# Nanobody contacts with a Bacteroidota sorting domain protein

The target was a secretion system C-terminal sorting domain-containing protein from Bacteroidota.

Target sequence: MKKVLLFSLALVAVGALSAQEYTFTYNANTGTGTLGAGAAAKVYMHSGAGELGPWEAVVGNWGSDDGVGEMTETSDDIWEITLDPAVYYGDVGYAGPVPPPHIGIVFRNEDGTLEGKGYDNDGDGNADDIFAVYNETTSAYDITCDCLTIEEKVTQSIDNNIAAISDLNVGPNPFASNVTFRYTLDRSENVIIAVYNMMGQEVATIINETQVAGAQVISWNGANVPAGNYIVRMTVGNQTNAGSIVKL

Starting nanobody, numbered sequentially like the target: QVQLQESGGGLVQAGGSLRLSCAASGNTDSIYRTGWYRQAPGKERELVASISSLSSTHYADSVKGRFTISRDNAKNTVYLQMNSLKPEDTAVYYCAAAAVDYLGSGPLHFRISLYWGQGTQVTVSS

Predicted structure:
Amino acid sequence: MKKVLLFSLALVAVGALSAQEYTFTYNANTGTGTLGAGAAAKVYMHSGAGELGPWEAVVGNWGSDDGVGEMTETSDDIWEITLDPAVYYGDVGYAGPVPPPHIGIVFRNEDGTLEGKGYDNDGDGNADDIFAVYNETTSAYDITCDCLTIEEKVTQSIDNNIAAISDLNVGPNPFASNVTFRYTLDRSENVIIAVYNMMGQEVATIINETQVAGAQVISWNGANVPAGNYIVRMTVGNQTNAGSIVKL
Amino acid sequence: QVQLQESGGGLVQAGGSLRLSCAASGNTDSIYRTGWYRQAPGKERELVASISSLSSTHYADSVKGRFTISRDNAKNTVYLQMNSLKPEDTAVYYCAAAAVDYLGSGPLHFRISLYWGQGTQVTVSS
């Protein structure tokens, strides 16, 4: 099971709420481009969260190959790190809102001899650090460089509270078209998966049938629903679970 | 550019109240979050409270339940109501505003700037 599920229990404030994880995706060929085209064997995210000021709670040890901020290459020159900002920046003293209103970022190779920055946004002839500002209206980060995306990981929003299933995974989230539901039934059950808008109106019934025991894979084409937030409700037998998904 | 003007500091006895004001002028539509910091002699500056442009609030643990941050959008002013004041609340209080400054054409041509007031002294006598 992924590490991500363990962190949801550390934040038991009210009920069984999952921790919110975010995936940071860096395209090393953009911004300054210095870490792209295979120039870096490893990429680290050196970053700081803040409530109003940049770099108020900093994670990373510049020049060290110590795993702190180490990213995973998911395809050529595309690097990712998934983290819960409350834990990640909280461990270095961040106590502000979550998600943090402000994140500053510089990417680096393993020994800090190369750095990846954004564009020269202030016109001083030098590339700027990458900054992310949380936009409460869109529930997304506005970022000073198209080299980086920061997206909420949906699997943290859909906990498995249904005893008859295991290995529940729902994604992608956000989605542009298809969403895939993967789970294992321990016995035959009636399964209903439905999508609702924020007004509580059902916009789709993805499945409503009796499924046999075993692994299940259900794909829903949500390309035609309007952009926005939605609730997915899953009922198995007489147990119900719900979570949120975001259409682009 | 954003300018911040603080007011409302002073001397008060323990258990008393003060209201600080932070009036913003200039390009105030660019502000996405305003906060109050404080710095006591010999201590690091610390964030006390902050409020977003959509009125989402956050408080340091040391002031929760005693301080309330609020905003009046028509006056471009953020307030810090400080109740049940203690001698350890004695500090210079600074207003700060975080803003998005657009620098040119295109959606990626912006920076984030932090603007500060000059500070106002709050002294709480025992």
């Amino acid at each position: 099971m992924k590490k991500v599920l363990l962190f949801s229990l550390a934040l038991v404030a009210v009920g069984a709420l999952s921790a919110q994880e975010y995936t940071f995706t860096y395209n090393a060929n953009t911004g300054t481009g210095t870490l792209g085209a295979g120039a870096a064997a490893k990429v680290y995210m050196h970053s700081g969260a803040g409530e109003l000021g940049p770099w108020e709670a900093v994670v990373g040890n510049w020049g060290s190959d110590d795993g702190v901020g180490e990213m995973t290459e998911t395809s050529d020159d595309i690097w990712e790190i998934t983290l819960d900002p409350a834990v990640y920046y909280g461990d270095v003293g961040y106590a502000g809102p979550v998600p943090p209103p402000h994140i500053g970022i510089v990417f680096r190779n393993e020994d800090g001899t190369l750095e990846g920055k954004g564009y020269d946004n202030d016109g001083d002839g030098n590339a700027d650090d990458i900054f992310a500002v949380y936009n409460e209206t869109t529930s997304a980060y506005d970022i000073t460089c198209d080299c980086l995306t920061i997206e909420e990981k949906v699997t943290q929003s859909i906990d498995n509270n249904i005893a008859a299933i295991s290995d529940l995974n729902v994604g992608p989230n956000p989605f542009a078209s298809n969403v895939t539901f993967r789970y294992t039934l321990d016995r035959s059950e009636n399964v209903i998966i439905a999508v609702y808008n924020m007004m509580g109106q059902e916009v789709a019934t993805i499945i409503n049938e009796t499924q046999v025991a075993g692994a299940q894979v259900i794909s829903w084409n949500g390309a035609n629903v309007p952009a926005g937030n939605y609730i997915v409700r899953m009922t198995v037998g007489n147990q119900t679970n719900a979570g949120s998904i975001v259409k682009l | 550019q954003v300018q911040l003007q603080e007011s409302g500091g002073g001397l008060v006895q323990a258990g008393g109240s003060l209201r600080l004001s932070c009036a913003a002028s200039g390009n105030t539509d660019s502000i996405y979050r305003t906060g109050w910091y404080r710095q006591a002699p010999g201590k690091e500056r610390e964030l006390v409270a902050s409020i977003s442009s959509l009125s989402s609030t956050h408080y340091a643990d040391s002031v929760k339940g005693r301080f309330t941050i609020s905003r009046d959008n028509a006056k471009n002013t953020v307030y810090l109501q400080m109740n049940s004041l203690k001698p350890e609340d004695t500090a210079v209080y600074y207003c700060a505003a975080a803003a998005v400054d657009y620098l040119g054409s295109g959606p990626l041509h912006f920076r984030i700037s932090l603007y500060w007031g000059q500070g106002t002294q709050v002294t709480v006598s025992s």

Every structure here, and every gain, loss or tie, was computed rather than measured.

## The three CDR loops

The first candidate, L54→F in CDR2, ranked lower than the starting design. Leucine had rested against target E136; phenylalanine kept that contact and also reached target T137 and G200. The broader contact does not explain the decline, though an aromatic ring may be a poor match for this polar spot.

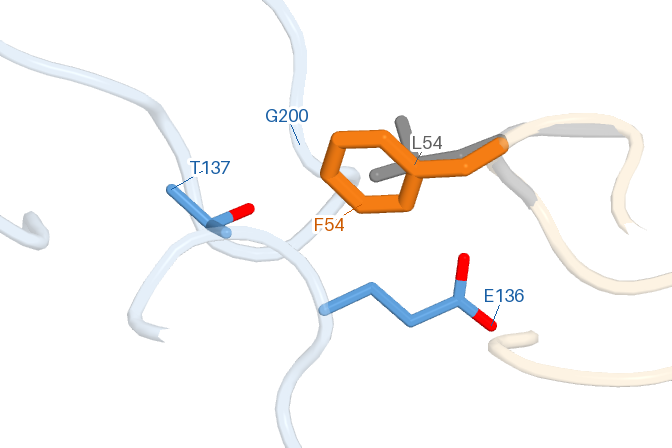
L54→F near target E136, T137 and G200, with the old binder overlaid on the new pose, the old side chain in gray, the new in orange and target residues in blue. Each close-up shows one of several predicted models, with close polar atoms joined by dashes; only those that persist from model to model count as bonds in the text.

L103→N in CDR3 left the ranking essentially unchanged. Leucine had leaned on target N121, whereas asparagine only grazed it, which suggests that this contact contributed little. The starting design remained the reference.

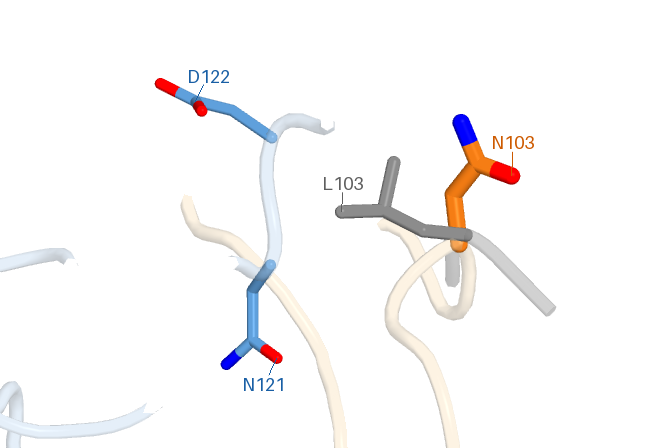
L103→N beside target N121 and D122.

With Y32→T in CDR1, predicted binding was stronger. Tyrosine had hydrogen-bonded to target H102 and lain against V133, while threonine hardly reached H102. Elsewhere, binder R33 gained contact with target E51, binder V100 met target V133, and binder I112 traded target V133 for P54. Removing the bulky ring may have let the neighboring residues settle more closely, outweighing the lost hydrogen bond. This became the best design so far.

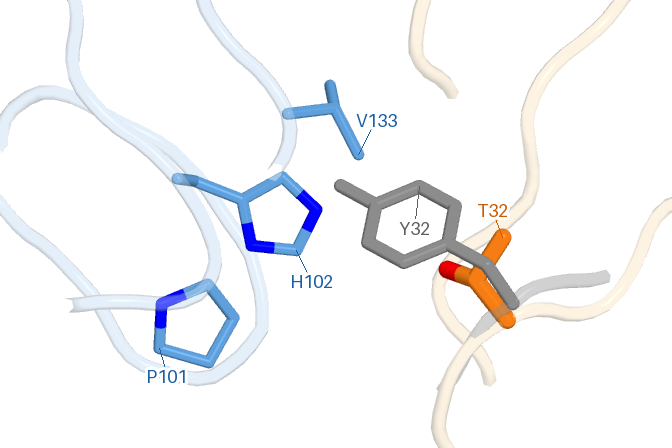
Y32→T with target P101, H102 and V133.

## CDR2 and the surface around target E51 and E136

G35→A + S52→K + L103→Y + R111→K ranked far lower than the best design so far. In CDR1, A35 pressed against target L52, which glycine had only brushed. Binder K52 replaced serine's hydrogen bond to target E136 with a salt bridge, Y103 hydrogen-bonded to the target N121 backbone, and K111 lost arginine's faint contact with target D122.

Binder R33 also formed a salt bridge to target E51, and binder Y102 and P107 reached target D142. However, binder H58 lost its hydrogen bond to target E51, and L54 left target E136. Attractive new charge pairs were not enough, and no single substitution can be blamed.

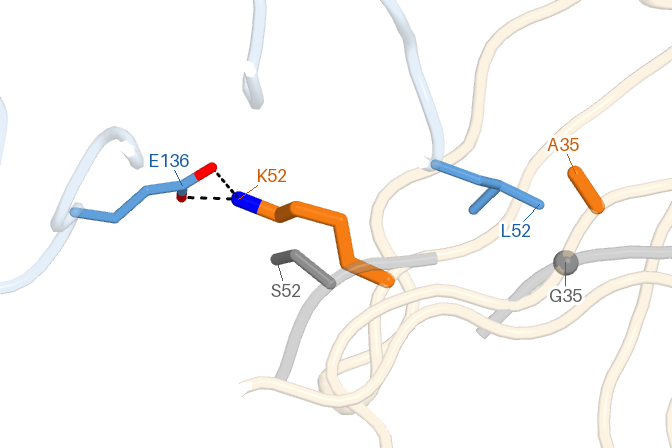
S52→K and G35→A with target L52 and E136.

Predicted binding was also much weaker for S52→K + S56→T + H58→Q + L108→F, which could not be placed reliably on the target. Before the change, binder S52 had bonded to target E136 and S56 had skimmed it, H58 had bonded to target E51 and the A95 backbone, and L108 had lain along target C145 and D146. Disturbing CDR2 and CDR3 together may have removed too much support.

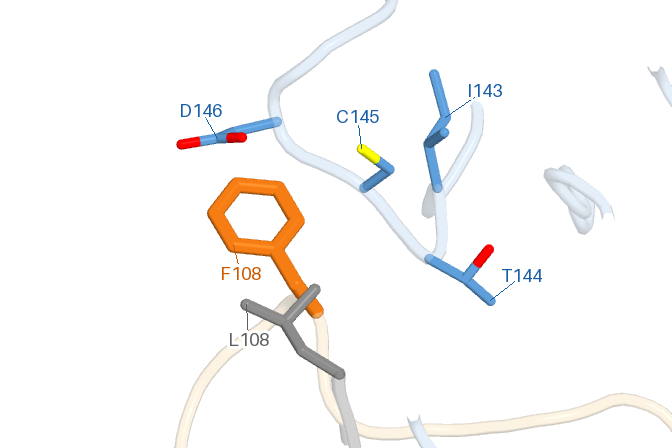
L108→F beside target I143, T144, C145 and D146.

H58→N ranked about level with the best design so far and was not retained. Asparagine reproduced histidine's hydrogen bonds to target E51 and the A95 backbone, and still rested against G96 and P97. This CDR2 position appeared to be served by a compact hydrogen-bond donor, with or without a ring.

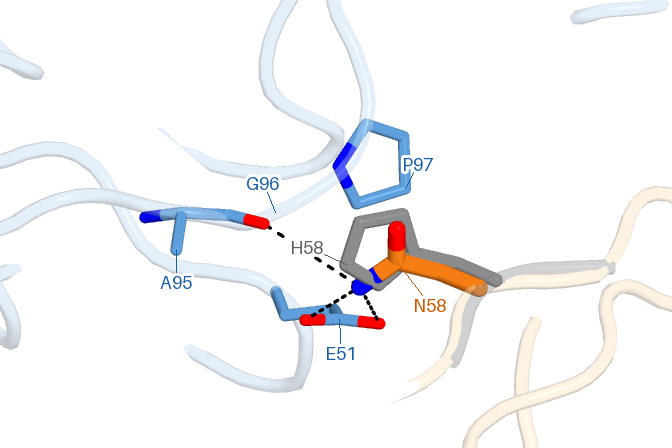
H58→N among target E51, A95, G96 and P97.

The candidate S50→Q + S52→I + S56→F + P107→D ranked much lower, and its binding geometry was uncertain. Binder S50 and S52 had hydrogen-bonded to target E51 and E136, respectively, while S56 and P107 had only marginal contacts with target E136 and I143. Larger side chains may have crowded CDR2, and isoleucine has no hydroxyl to offer a carboxylate, but the effects could not be separated.

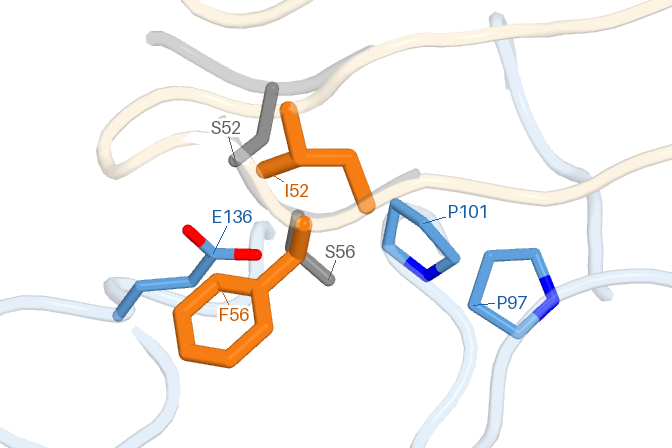
S56→F and S52→I near target P97, P101 and E136, with the variant overlaid on the earlier design's pose.

## CDR3 and the target stretch from D142 to D146

D101→E made no appreciable difference to predicted binding. Neither acidic side chain touched the target consistently, so the extra length had little to act on. Binder I112 regained contact with target V133, but the best design so far remained the one with Y32→T alone.

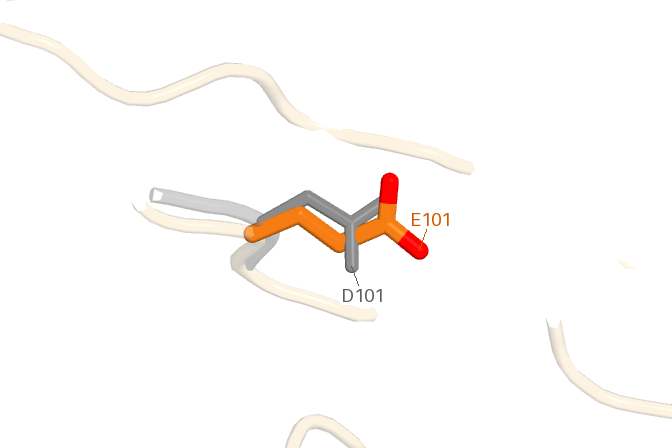
D101→E, with no target residue close enough to be drawn.

A98→Y + V100→R + L103→P + F110→L ranked far lower and yielded no dependable model of the complex. Binder A98 had touched target L52, V100 had met V133, L103 had met N121, and F110 had covered V133 and D142 through T144. Added bulk, a charge beside a hydrophobic residue, a stiffer backbone and the missing ring were all plausible causes.

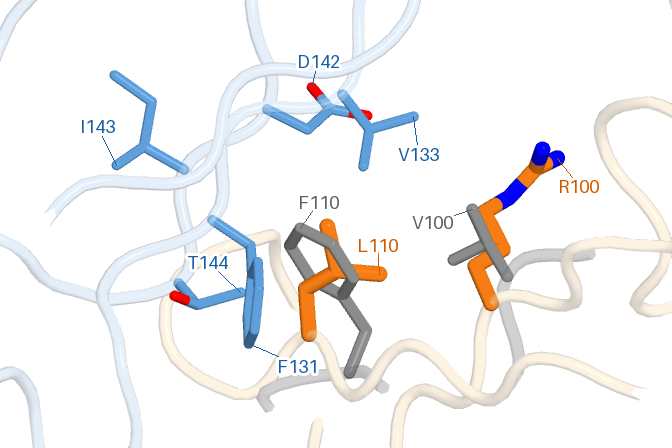
F110→L and V100→R with target F131, V133, D142, I143 and T144.

D101→E + G106→S + L108→R + S113→K ranked higher and became the best design so far. Like leucine, binder R108 bonded through its backbone to target N121 and lay against C145 and D146. It added contact with target T144 and hydrogen bonds to the I143 and C145 backbone. Arginine suits such a site because its long stem can lie along a surface while its tip donates bonds to carbonyls. Binder H109 also gained a bond to the target N121 backbone, and I112 again met target V133.

Binder positions 101, 106 and 113 had no persistent target contact before or after, and D101→E alone had been neutral. R108 was therefore the likeliest contributor, although it was never tested separately. All four substitutions were carried forward with Y32→T.

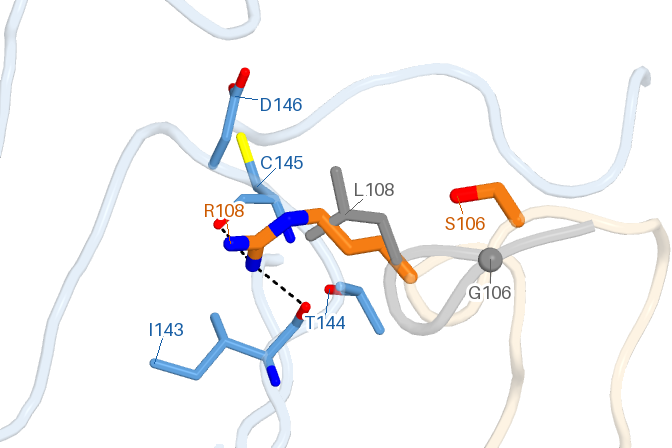
L108→R and G106→S near target I143, T144, C145 and D146.

For R33→N + S52→I + L103→F + R108→G, predicted binding was far weaker, and no trustworthy pose emerged. Binder R33 had spanned target E51, L52 and P101 and formed a salt bridge with E136, which binder S52 also bonded. L103 had touched target D122, and R108 had held the backbone at target I143 and C145. Removing both arginines from an acidic interface probably contributed, though the other substitutions may have mattered too.

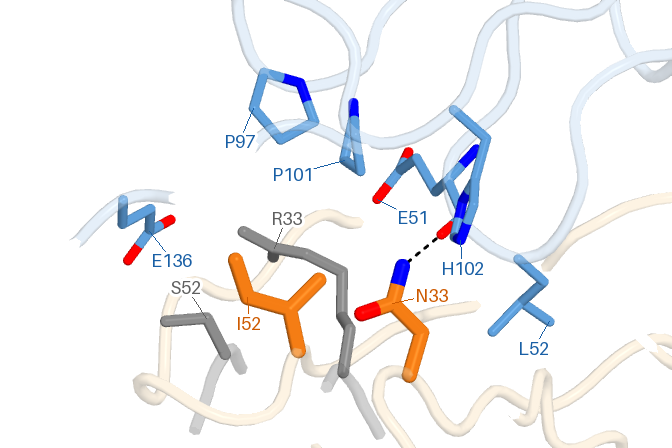
R33→N and S52→I with target E51, L52, P97, P101, H102 and E136.

L103→M roughly tied with the best design so far and was not kept. Methionine only skimmed target N121 and D122, where leucine had rested on D122. As with asparagine earlier, loosening this side-chain contact seemed to cost little.

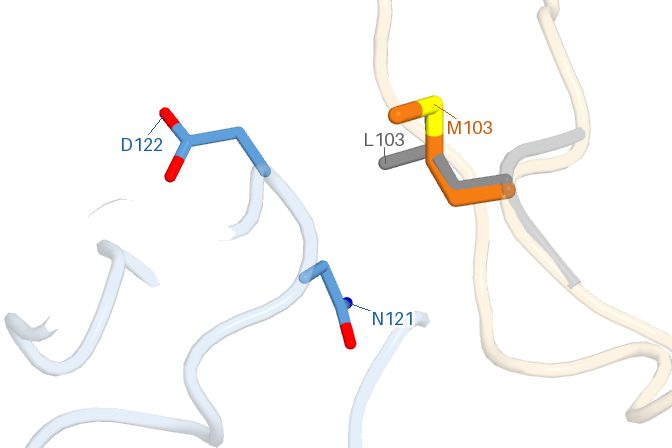
L103→M beside target N121 and D122.

F110→Y ranked far lower. Tyrosine kept phenylalanine's contacts with target V133, D142, I143 and T144 and added a hydrogen bond to the D142 backbone. Binder L103 gained contact with target N121, but R108 lost both its backbone bond to that residue and its close fit against target C145. Accommodating the hydroxyl may have shifted CDR3, costing more than the new bond returned.

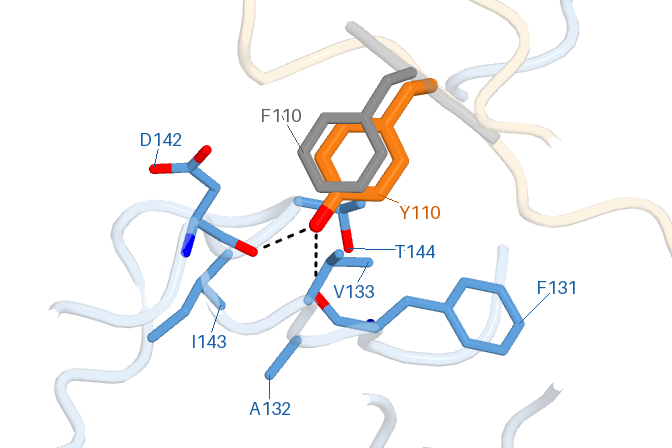
F110→Y against target F131, A132, V133, D142, I143 and T144.

Predicted binding was weaker with L103→P. Proline gave up leucine's contact with target D122 and scarcely reached N121. Binder R108 lost its backbone bond to target N121, and H109 lost its bond to that residue's backbone. Since asparagine and methionine had been tolerated, proline's restriction of the loop was a likelier cause than the lost side-chain contact.

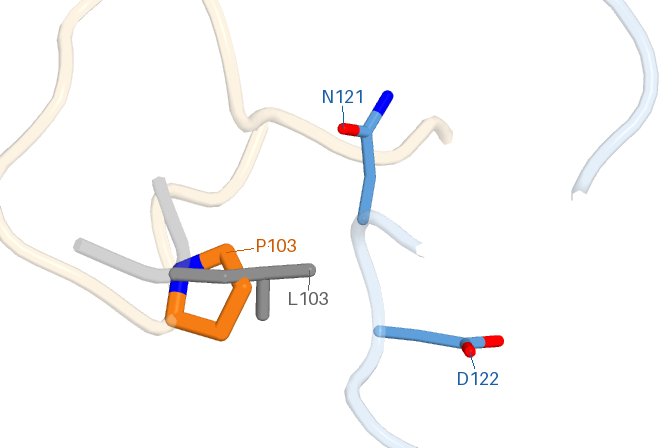
L103→P beside target N121 and D122.

## The surfaces around target F131, L52 and P101

I112→A in CDR3 ranked lower than the best design so far. Isoleucine had nestled among target P54, H102, F131 and V133, while alanine retained only a glancing contact with V133. New contacts from binder L103 to target N121 and from L114 to target L52 did not compensate. The methyl group probably left this largely hydrophobic site underfilled.

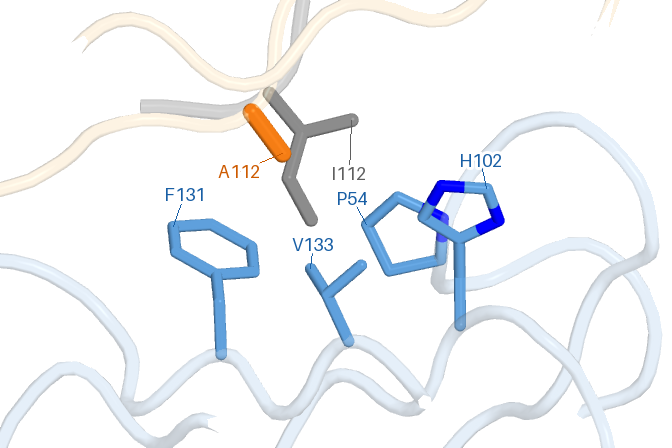
I112→A among target P54, H102, F131 and V133.

G35→F made predicted binding much weaker, leaving the nanobody's placement unresolved. Glycine had sat just within reach of target L52. Its lack of a side chain may have left room for that leucine, which a phenyl ring would crowd. The earlier candidate containing alanine here had also ranked far lower, though with other substitutions present.

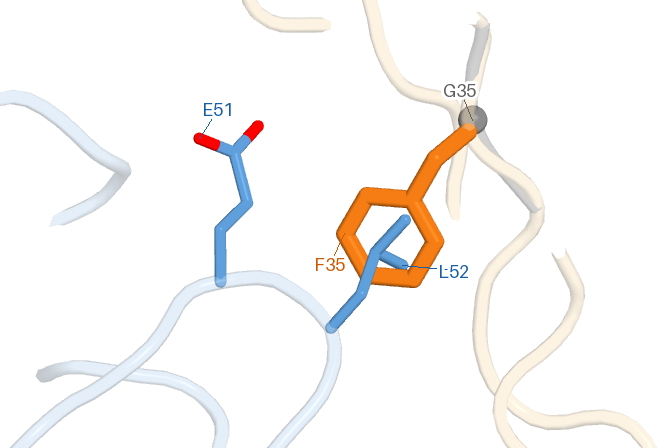
G35→F near target E51 and L52, with the variant overlaid on the earlier design's pose.

The candidate S52→Y ranked far lower. Tyrosine lay against target P101 and E136 but lost serine's hydrogen bond, and binder R33 lost its salt bridge to target E136. Binder L54 gained a backbone bond to that glutamate, while L103 and L114 reached target N121 and L52, respectively. The ring probably disrupted a close polar arrangement around target E136. A need for a small residue would also fit the lysine and isoleucine candidates, although those carried other changes.

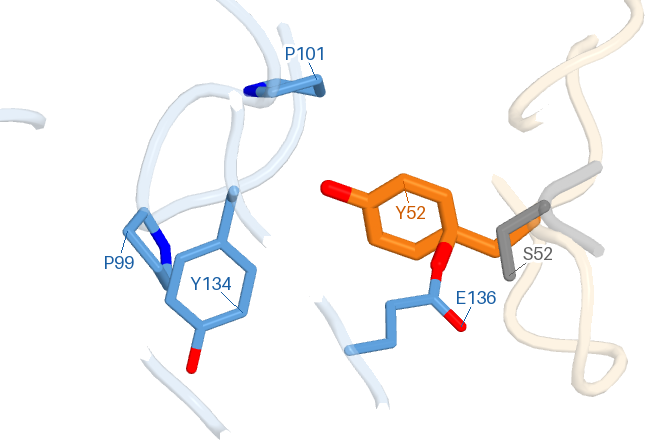
S52→Y near target P99, P101, Y134 and E136, with the old binder overlaid on the new pose.

## The interface as a whole

The best design overall carried Y32→T + D101→E + G106→S + L108→R + S113→K. It ranked far higher than the starting nanobody, and its interface was predicted with confidence.

Final sequence: QVQLQESGGGLVQAGGSLRLSCAASGNTDSITRTGWYRQAPGKERELVASISSLSSTHYADSVKGRFTISRDNAKNTVYLQMNSLKPEDTAVYYCAAAAVEYLGSSPRHFRIKLYWGQGTQVTVSS

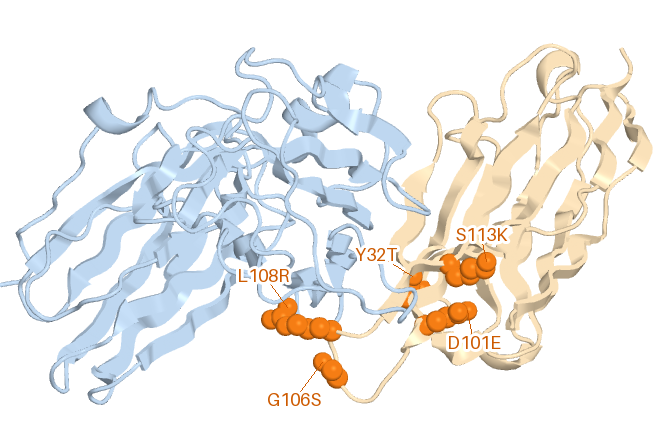
The final complex, with the target in pale blue, the binder in pale orange and side chains that differ from the start as orange spheres.

The predictions favored precisely placed hydrogen-bond donors around the target's glutamates. Binder S50 and H58 served target E51, with asparagine an acceptable alternative at 58, while R33 and a small S52 served target E136. Threonine was preferred to tyrosine at binder position 32, and glycine at 35 appeared to leave room for target L52, which binder Y37 and A98 contacted.

In CDR3, the predictions favored a sizeable hydrophobic side chain at 112 against target P54, H102, F131 and V133, and phenylalanine at 110 across target V133 and D142 through T144. Arginine at 108 probably helped by bonding to the target backbone, with R108 and H109 together holding target N121. Binder position 103 tolerated asparagine or methionine, and 101 took either acidic residue.

The substitutions to avoid, on these predictions, were aromatic rings at binder positions 35, 52 and 54, tyrosine at 110, proline at 103 and alanine at 112. An added hydrogen bond or salt bridge was no assurance of stronger predicted binding when it came at the expense of established bonds to target E51, N121 or E136.